The target is a cupin domain-containing protein of the (S)-ureidoglycine aminohydrolase type, from Cantharellales.

Target sequence: MRGGQLTISWLRITLIAIKLPVTNQINAGAQANFPLPNIGPGAALDDVFTSKDEDKPISGGLFTMVKADEPLVYTYGYHELKIILEGEIHLEDAAKPGEVIKAKAGDVLRIEKGTTVKFTSPTQGKGV

Starting antibody Fv, numbered sequentially along each chain: VH: QVQLQESGPGLVKPSETLSLTCTVSGFPRRLFNVHWVRQAPGKGLEWLGVISKFPKADYNTPFTSRLTISVDTSKNQFSLKLSSVTAADTAVYYCARELPQGLEHWGQGTLVTVSS VL: EIVLTQSPDFQSVTPKEKVTITCRASQSVLGSLHWYQQKPDQSPKLLIKHVSQLQSGIPSRFSGSGSGTDFTLTINSLEAEDAATYYCQQNYSTKSTFGQGTKLEIK

This is the structural model for those sequences.
Amino acid sequence: MRGGQLTISWLRITLIAIKLPVTNQINAGAQANFPLPNIGPGAALDDVFTSKDEDKPISGGLFTMVKADEPLVYTYGYHELKIILEGEIHLEDAAKPGEVIKAKAGDVLRIEKGTTVKFTSPTQGKGV
Amino acid sequence: QVQLQESGPGLVKPSETLSLTCTVSGFPRRLFNVHWVRQAPGKGLEWLGVISKFPKADYNTPFTSRLTISVDTSKNQFSLKLSSVTAADTAVYYCARELPQGLEHWGQGTLVTVSS
Amino acid sequence: EIVLTQSPDFQSVTPKEKVTITCRASQSVLGSLHWYQQKPDQSPKLLIKHVSQLQSGIPSRFSGSGSGTDFTLTINSLEAEDAATYYCQQNYSTKSTFGQGTKLEIK
């Protein structure tokens, strides 16, 4: 807070300075450095941030795959949007065998609640 | 090491509401799905429902009118409420964490007896 | 609802023998089928997930197989410590179900 402002100037400065968002956060370098626990064949995942909205929370996290002998199989209990940051990740809806989506860096995915997905990578991949 | 702990009253009167809490500790940020499963004395496992931090639960069909499952993500706590209980609801109640699809971590279970 | 039916309900088994437990689903569960072991007064323990993926720390004498609607848990060379009740579970549906259980006892 700056001293010496007029009443209107103090209110303006006070509102701007005091109302700067102090709850906003960064995890700098998370793509490269955020530790991810293994969750299945060739796969690691964790949340980086989750909002505190009890009604409509949103999570942002990181997911990695490497080549493995078996797919990661996951049935979604929620809807997900995902962007591939590195490499490639292949998705197959278990209800549509043989229809493989081959996602690469820059691709955005939409996965619906109730879908069972088989995840693989021919090399490696990372998404958020 | 992930740990789940069920807590709540061990004795509940008929027609009242059974209320349990599952506290999850020892894991990074992502909880995945948490399931509630019960087992009546001498009987098999009965799936009750599931919830994630995206707080819509799915329930076993016979329980949809009596069962509420909820989550408090700030405390890593999952709650179960079963209304209008009878002696048939006497069971050991478990919470279990999915990773990513198998129920890999289970609580020790808590016996709830429904009796006058 | 996806019903899982296990067979047999009960089996008395001699150590070192091969044991086979089956689980039949009322509709395809596309490999989302898991096996649990439960000893008396203990919580269930995950043995095998996704039909055949053995959990860390589970002895290699346990194996799983099957596809679609028909699944099998095999214990190759039974040990005394394997006396327990075994359950299959599907979570292909968002409403999961368990089989009724198979109790193994040692002769």

Every structure and binding outcome here is a computed prediction rather than a measurement.

## Trial 1: heavy 100

Which way does heavy P100->V move binding? Downward: predicted binding deteriorates. The CDR-H3 proline rests against target Y74, but the valine variant cannot be placed reliably, so its contacts offer no explanation. The starting design remains the baseline.

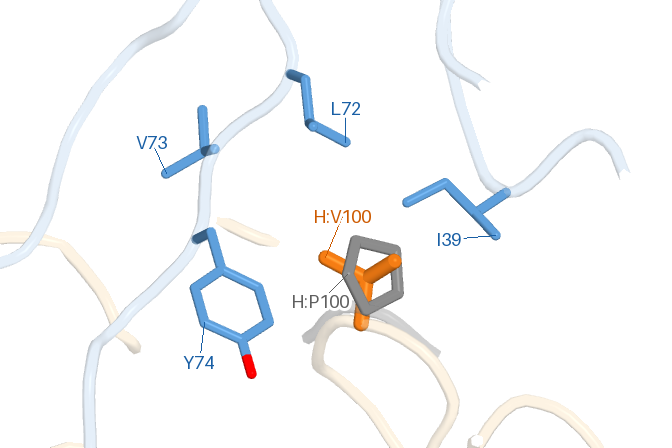
Heavy P100->V, with the old side chain gray, the new one orange, and target I39, L72, V73 and Y74 blue. Throughout, dashed lines are the polar contacts of just the one model drawn; only those that persist from model to model count as bonds in the text.

## Trial 2: light 31

How does light G31->L fare against the baseline? Far better in the prediction, and it becomes the new baseline. Glycine makes no lasting contact from CDR-L1, whereas leucine lies against target V73 and A94, probably burying a nonpolar patch. The antibody also shifts: light S32 gains a hydrogen bond to target T75, while heavy R29 and R30 give up some contacts.

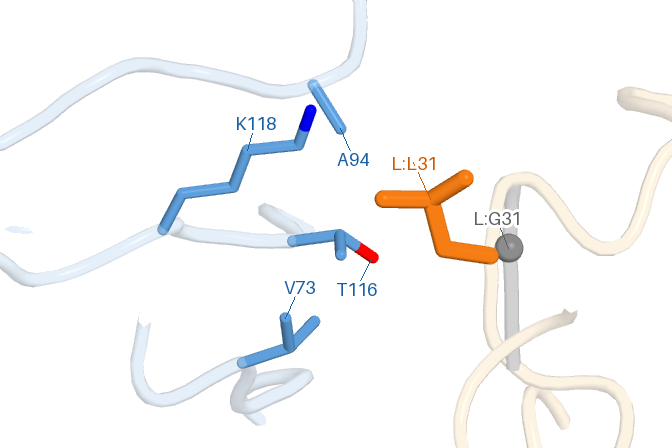
Light G31->L beside target V73, A94, T116 and K118, with the old binder overlaid on the new pose.

## Trial 3: light 32

What is the verdict on light S32->M? Unfavorable: much weaker predicted binding, so serine stays. Methionine lacks the hydroxyl that bonds to target T75 and may be too long for the space, though no dependable pose emerges to check this.

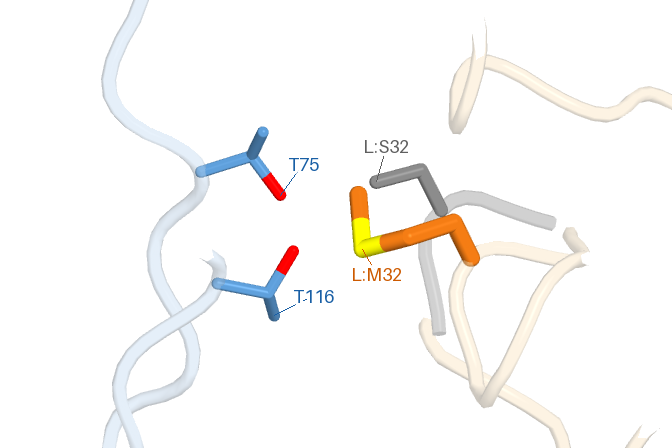
Light S32->M near target T75 and T116.

## Trial 4: light 31

Does light L31->T make a stronger binder, a weaker one, or no difference? A far weaker one, as modelled, and leucine is kept. Leucine covers target V73 and A94, while threonine only grazes V73. The pose moves and heavy-chain packing suffers too. A short, polar side chain seems unable to fill this patch.

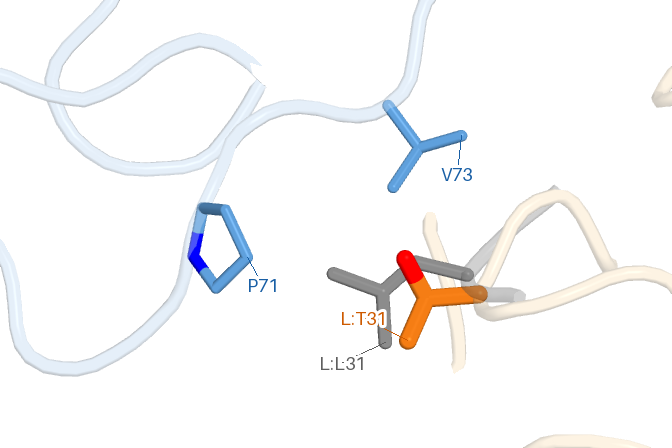
Light L31->T near target P71 and V73, with the old binder overlaid on the new pose.

## Trial 5: heavy 99 and light 32

Are heavy L99->R and light S32->R together deleterious? Yes, severely so in the prediction, and neither is kept. Heavy R99 loses leucine's nonpolar contact with target I39. Light R32 lies along target T75 instead of hydrogen-bonding to it, and bonds to the target G114 backbone. The pose shifts, and the salt bridge to target D47 passes from heavy K53 to heavy R30. Either long, charged replacement could be responsible.

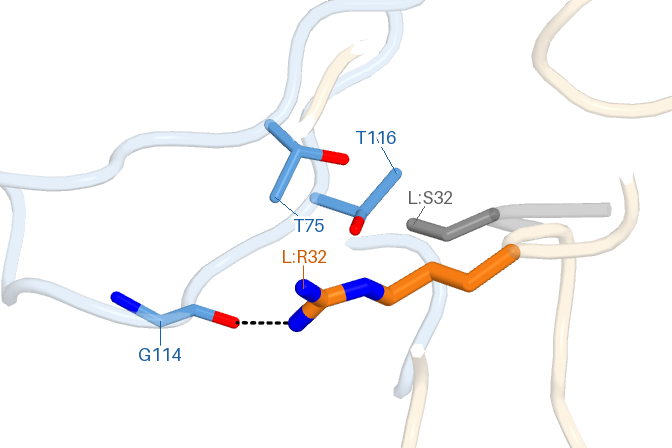
Light S32->R with target T75, G114 and T116.

## Trial 6: heavy 32 and light 92

Is binding worse or better with heavy F32->Q and light Y92->N? Worse, by prediction, so the baseline stands. The heavy F32 ring meets target I39, a hydrophobic contact that glutamine does not maintain. Light 92 only brushes the target before and after. That points toward the lost phenylalanine, although the pairing prevents a firm assignment.

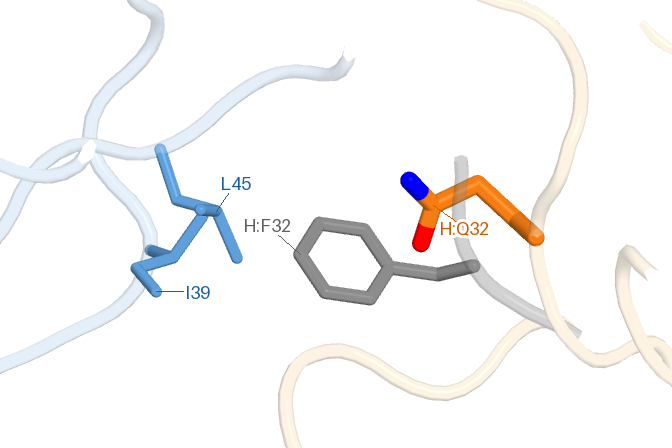
Heavy F32->Q near target I39 and L45.

## Trial 7: heavy 31 and light 50

In which direction do heavy L31->Y and light H50->E take binding? Sharply downward in the model, and both are dropped. Heavy L31 sits against target L45 and D47, and light H50 against target V73. The variant has no trustworthy placement, so crowding by tyrosine and an awkward charge beside valine remain guesses.

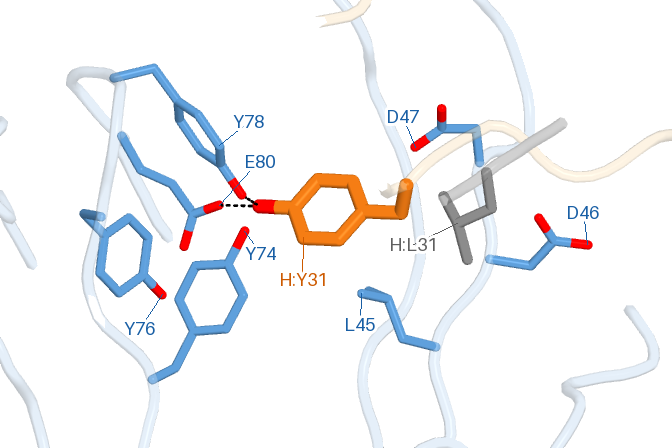
Heavy L31->Y with target L45, D46, D47, Y74, Y76, Y78 and E80.

## Trial 8: heavy 100 and 101

How do heavy P100->V and Q101->N compare with the baseline? They are predicted to fare about equally, and are not adopted. Valine exchanges proline's contacts with target L72 and Y74 for target I39, which heavy F32 releases. Asparagine preserves glutamine's packing against target Y74 and T75 and its bond to the T75 backbone. Valine's cost in the first trial thus appears to depend on its surroundings.

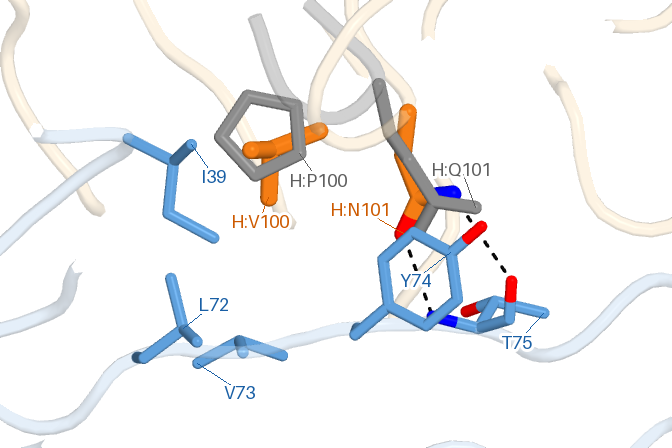
Heavy Q101->N and P100->V with target I39, L72, V73, Y74 and T75.

## Trial 9: heavy 99

What should we conclude about heavy L99->I? No real difference in predicted binding, so leucine remains. Both isomers touch target I39, suggesting that either hydrophobic shape serves. Heavy P100 loses contact with target L72 at no evident cost.

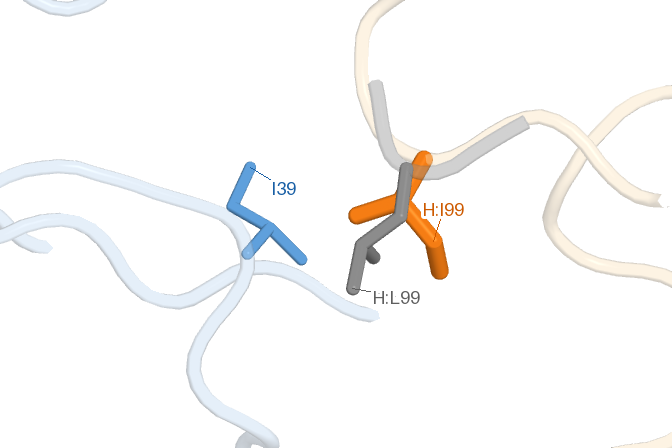
Heavy L99->I beside target I39.

## Trial 10: heavy 28 and 101

Where do heavy P28->S and Q101->N belong: stronger, weaker or unchanged? Stronger, as computed, and both enter the baseline. Neither residue at heavy 28 holds a steady contact here. Heavy N101 keeps the bond to the target T75 backbone but leaves target Y74, and light S32 loses its bond to T75. These contacts do not explain the gain.

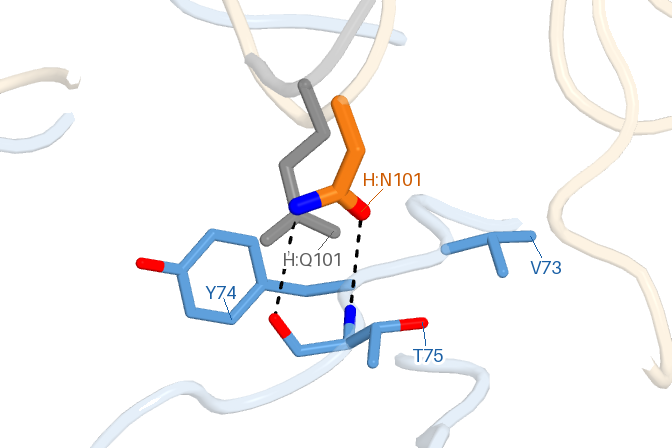
Heavy Q101->N with target V73, Y74 and T75.

## Trial 11: heavy 31 and light 92

Do heavy L31->H and light Y92->K harm binding? No, the pair is predicted to help, and both carry forward. Histidine gives up leucine's packing against target L45 and D47, while heavy R29 and R30 gain contacts with target D46. In CDR-L3, lysine turns tyrosine's glancing approach into a hydrogen bond with the target G114 backbone. The benefit could come from either side.

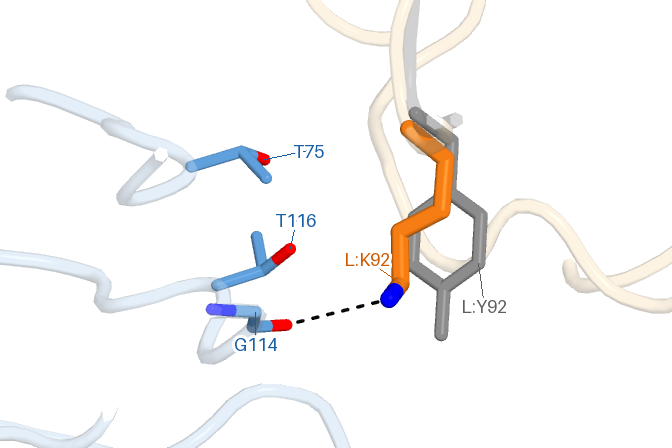
Light Y92->K with target T75, G114 and T116.

## Trial 12: light 31

Is binding better or worse with light L31->Q? Much worse in the prediction, so leucine stays. It now contacts target V73, A94 and K118, whereas glutamine scarcely reaches K118, and light K92 loses its bond to target G114. Glycine, threonine and glutamine all fall short here, which suggests a need for nonpolar bulk.

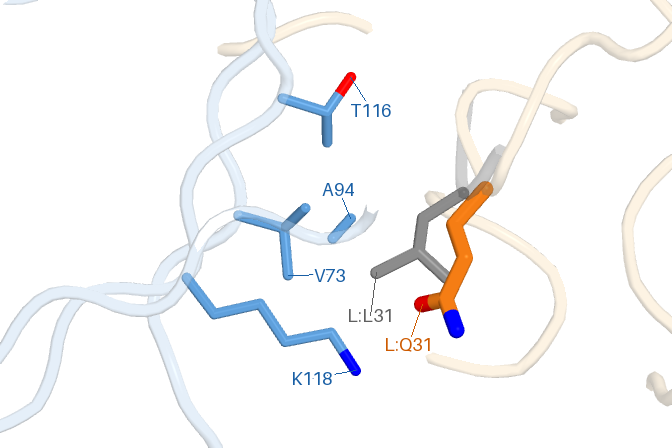
Light L31->Q with target V73, A94, T116 and K118.

## Trial 13: heavy 30 and light 30

Does binding rise or fall with heavy R30->L and light L30->D? Predicted binding falls, and the baseline holds. Heavy R30 forms a salt bridge with target D47 and hydrogen bonds with target Y74 and Y78, none of which leucine's side chain can supply. Light L30 covers target A94 and A95, while aspartate merely skims target T116. Both losses plausibly matter.

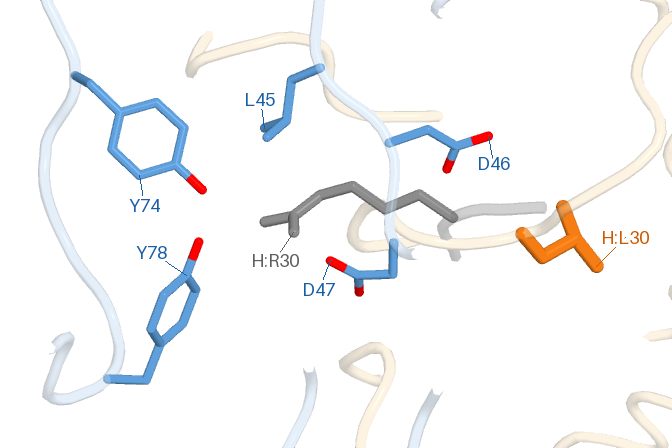
Heavy R30->L with target L45, D46, D47, Y74 and Y78.

## Trial 14: heavy 29 and 30

How does the variant with heavy R29->K and R30->G fare? Worse than the baseline in the model, so it is set aside. Heavy R29 leans on target F34 and bonds through its backbone to target D46. Lysine keeps the charge but hardly touches D46. Glycine removes heavy R30's polar network, leaving faint contact with target D46 and D47. The two costs cannot be separated.

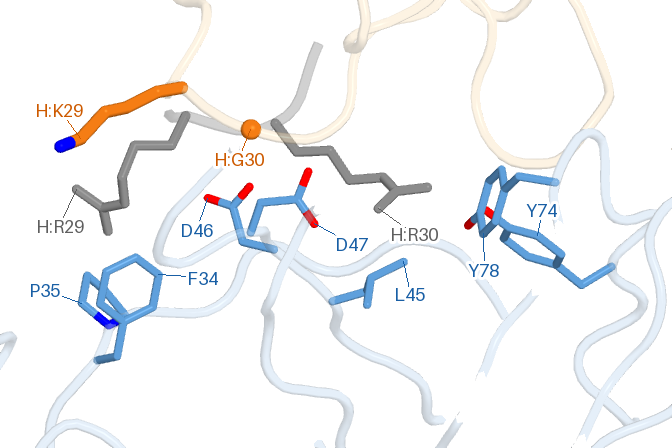
Heavy R30->G and R29->K with target F34, P35, L45, D46, D47, Y74 and Y78.

## Trial 15: heavy 54 and light 30

What is the verdict on heavy F54->L with light L30->H? Strongly unfavorable for predicted binding, and neither is retained. In CDR-H2, phenylalanine spans target P57 and Y78, while leucine reaches only P57. Light H30 lets go of target A94 and A95, and heavy R30 loses its bonds to target Y74 and Y78. Reduced packing may loosen the polar contacts as well.

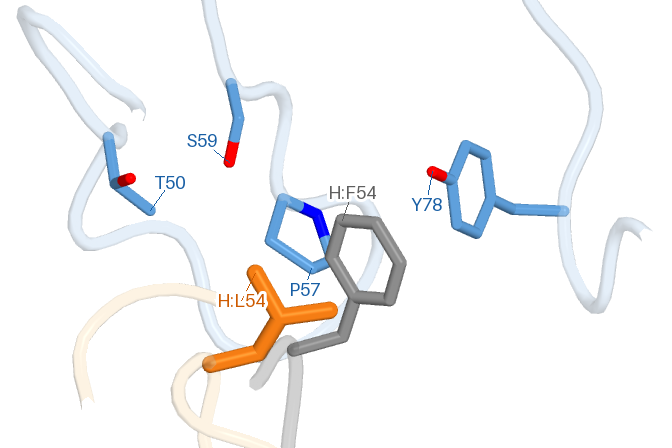
Heavy F54->L with target T50, P57, S59 and Y78.

## Trial 16: heavy 28 and light 30

Do heavy S28->D and light L30->F give a stronger, weaker or similar binder? A weaker one by prediction, leaving the baseline in place. There heavy S28 hydrogen-bonds to target D46. Aspartate loses that bond, perhaps through repulsion between like charges, and neighboring heavy R29 and R30 lose contacts too. Light F30 still covers target A94 and A95, so suspicion falls on the aspartate, without proof.

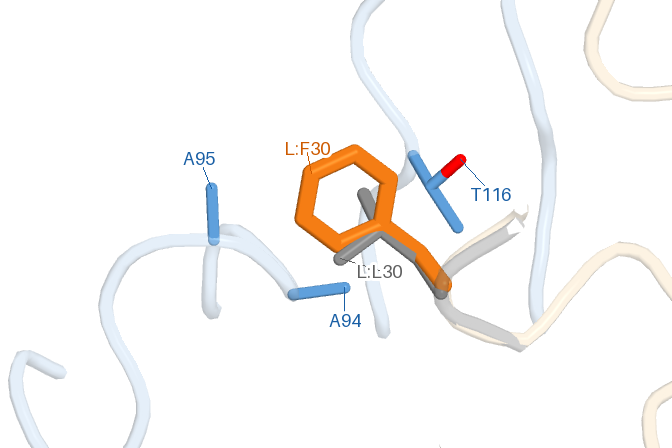
Light L30->F with target A94, A95 and T116.

## Trial 17: heavy 30 and light 92

Are heavy R30->G and light K92->N detrimental? Yes, predicted binding weakens, and both are discarded. Glycine again forfeits the salt bridge to target D47, and the shorter asparagine loses lysine's bond to target G114. Heavy H31 picks up contacts with target L45, Y74 and Y78, apparently too little to compensate.

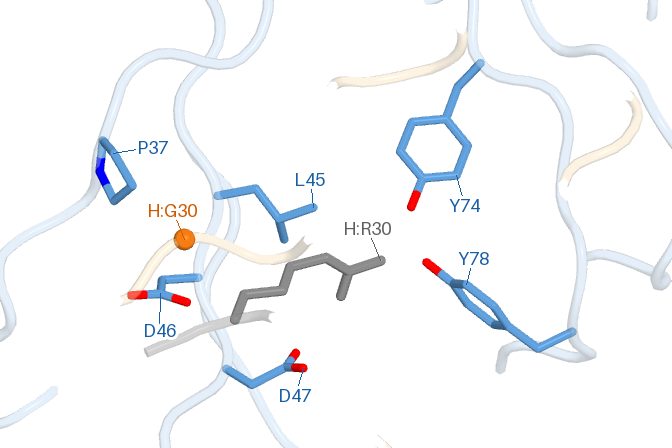
Heavy R30->G with target P37, L45, D46, D47, Y74 and Y78.

## What does this target want?

The best design comes from trial 11 and is predicted to bind far better than the start. It carries heavy P28->S, L31->H and Q101->N, with light G31->L and Y92->K.

Final sequence: VH: QVQLQESGPGLVKPSETLSLTCTVSGFSRRHFNVHWVRQAPGKGLEWLGVISKFPKADYNTPFTSRLTISVDTSKNQFSLKLSSVTAADTAVYYCARELPNGLEHWGQGTLVTVSS VL: EIVLTQSPDFQSVTPKEKVTITCRASQSVLLSLHWYQQKPDQSPKLLIKHVSQLQSGIPSRFSGSGSGTDFTLTINSLEAEDAATYYCQQNKSTKSTFGQGTKLEIK

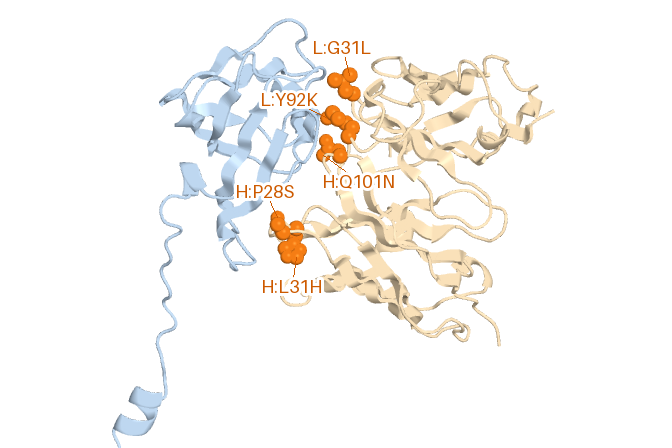
The final complex, with the target pale blue, the binder pale orange, and side chains that differ from the start as orange spheres.

The predictions most clearly favor leucine at light 31, against target V73, A94 and K118. Beside it, they favor a small serine at light 32 near target T75 and, less certainly, a nonpolar side chain at light 30 over target A94 and A95.

The remaining preferences rest mostly on paired changes. The target's acidic D46 and D47 appear to suit serine at heavy 28 and arginines at heavy 29 and 30. Target I39 favors hydrophobic partners, with phenylalanine at heavy 32 and leucine or isoleucine at heavy 99, while an aromatic ring at heavy 54 spans target P57 and Y78. An amide at heavy 101 and lysine at light 92 supply hydrogen bonds to the target backbone at T75 and G114.

The predictions argue against polar or charged residues on the nonpolar patches, long side chains at light 32, an acid beside target D46, and the loss of arginine at heavy 30.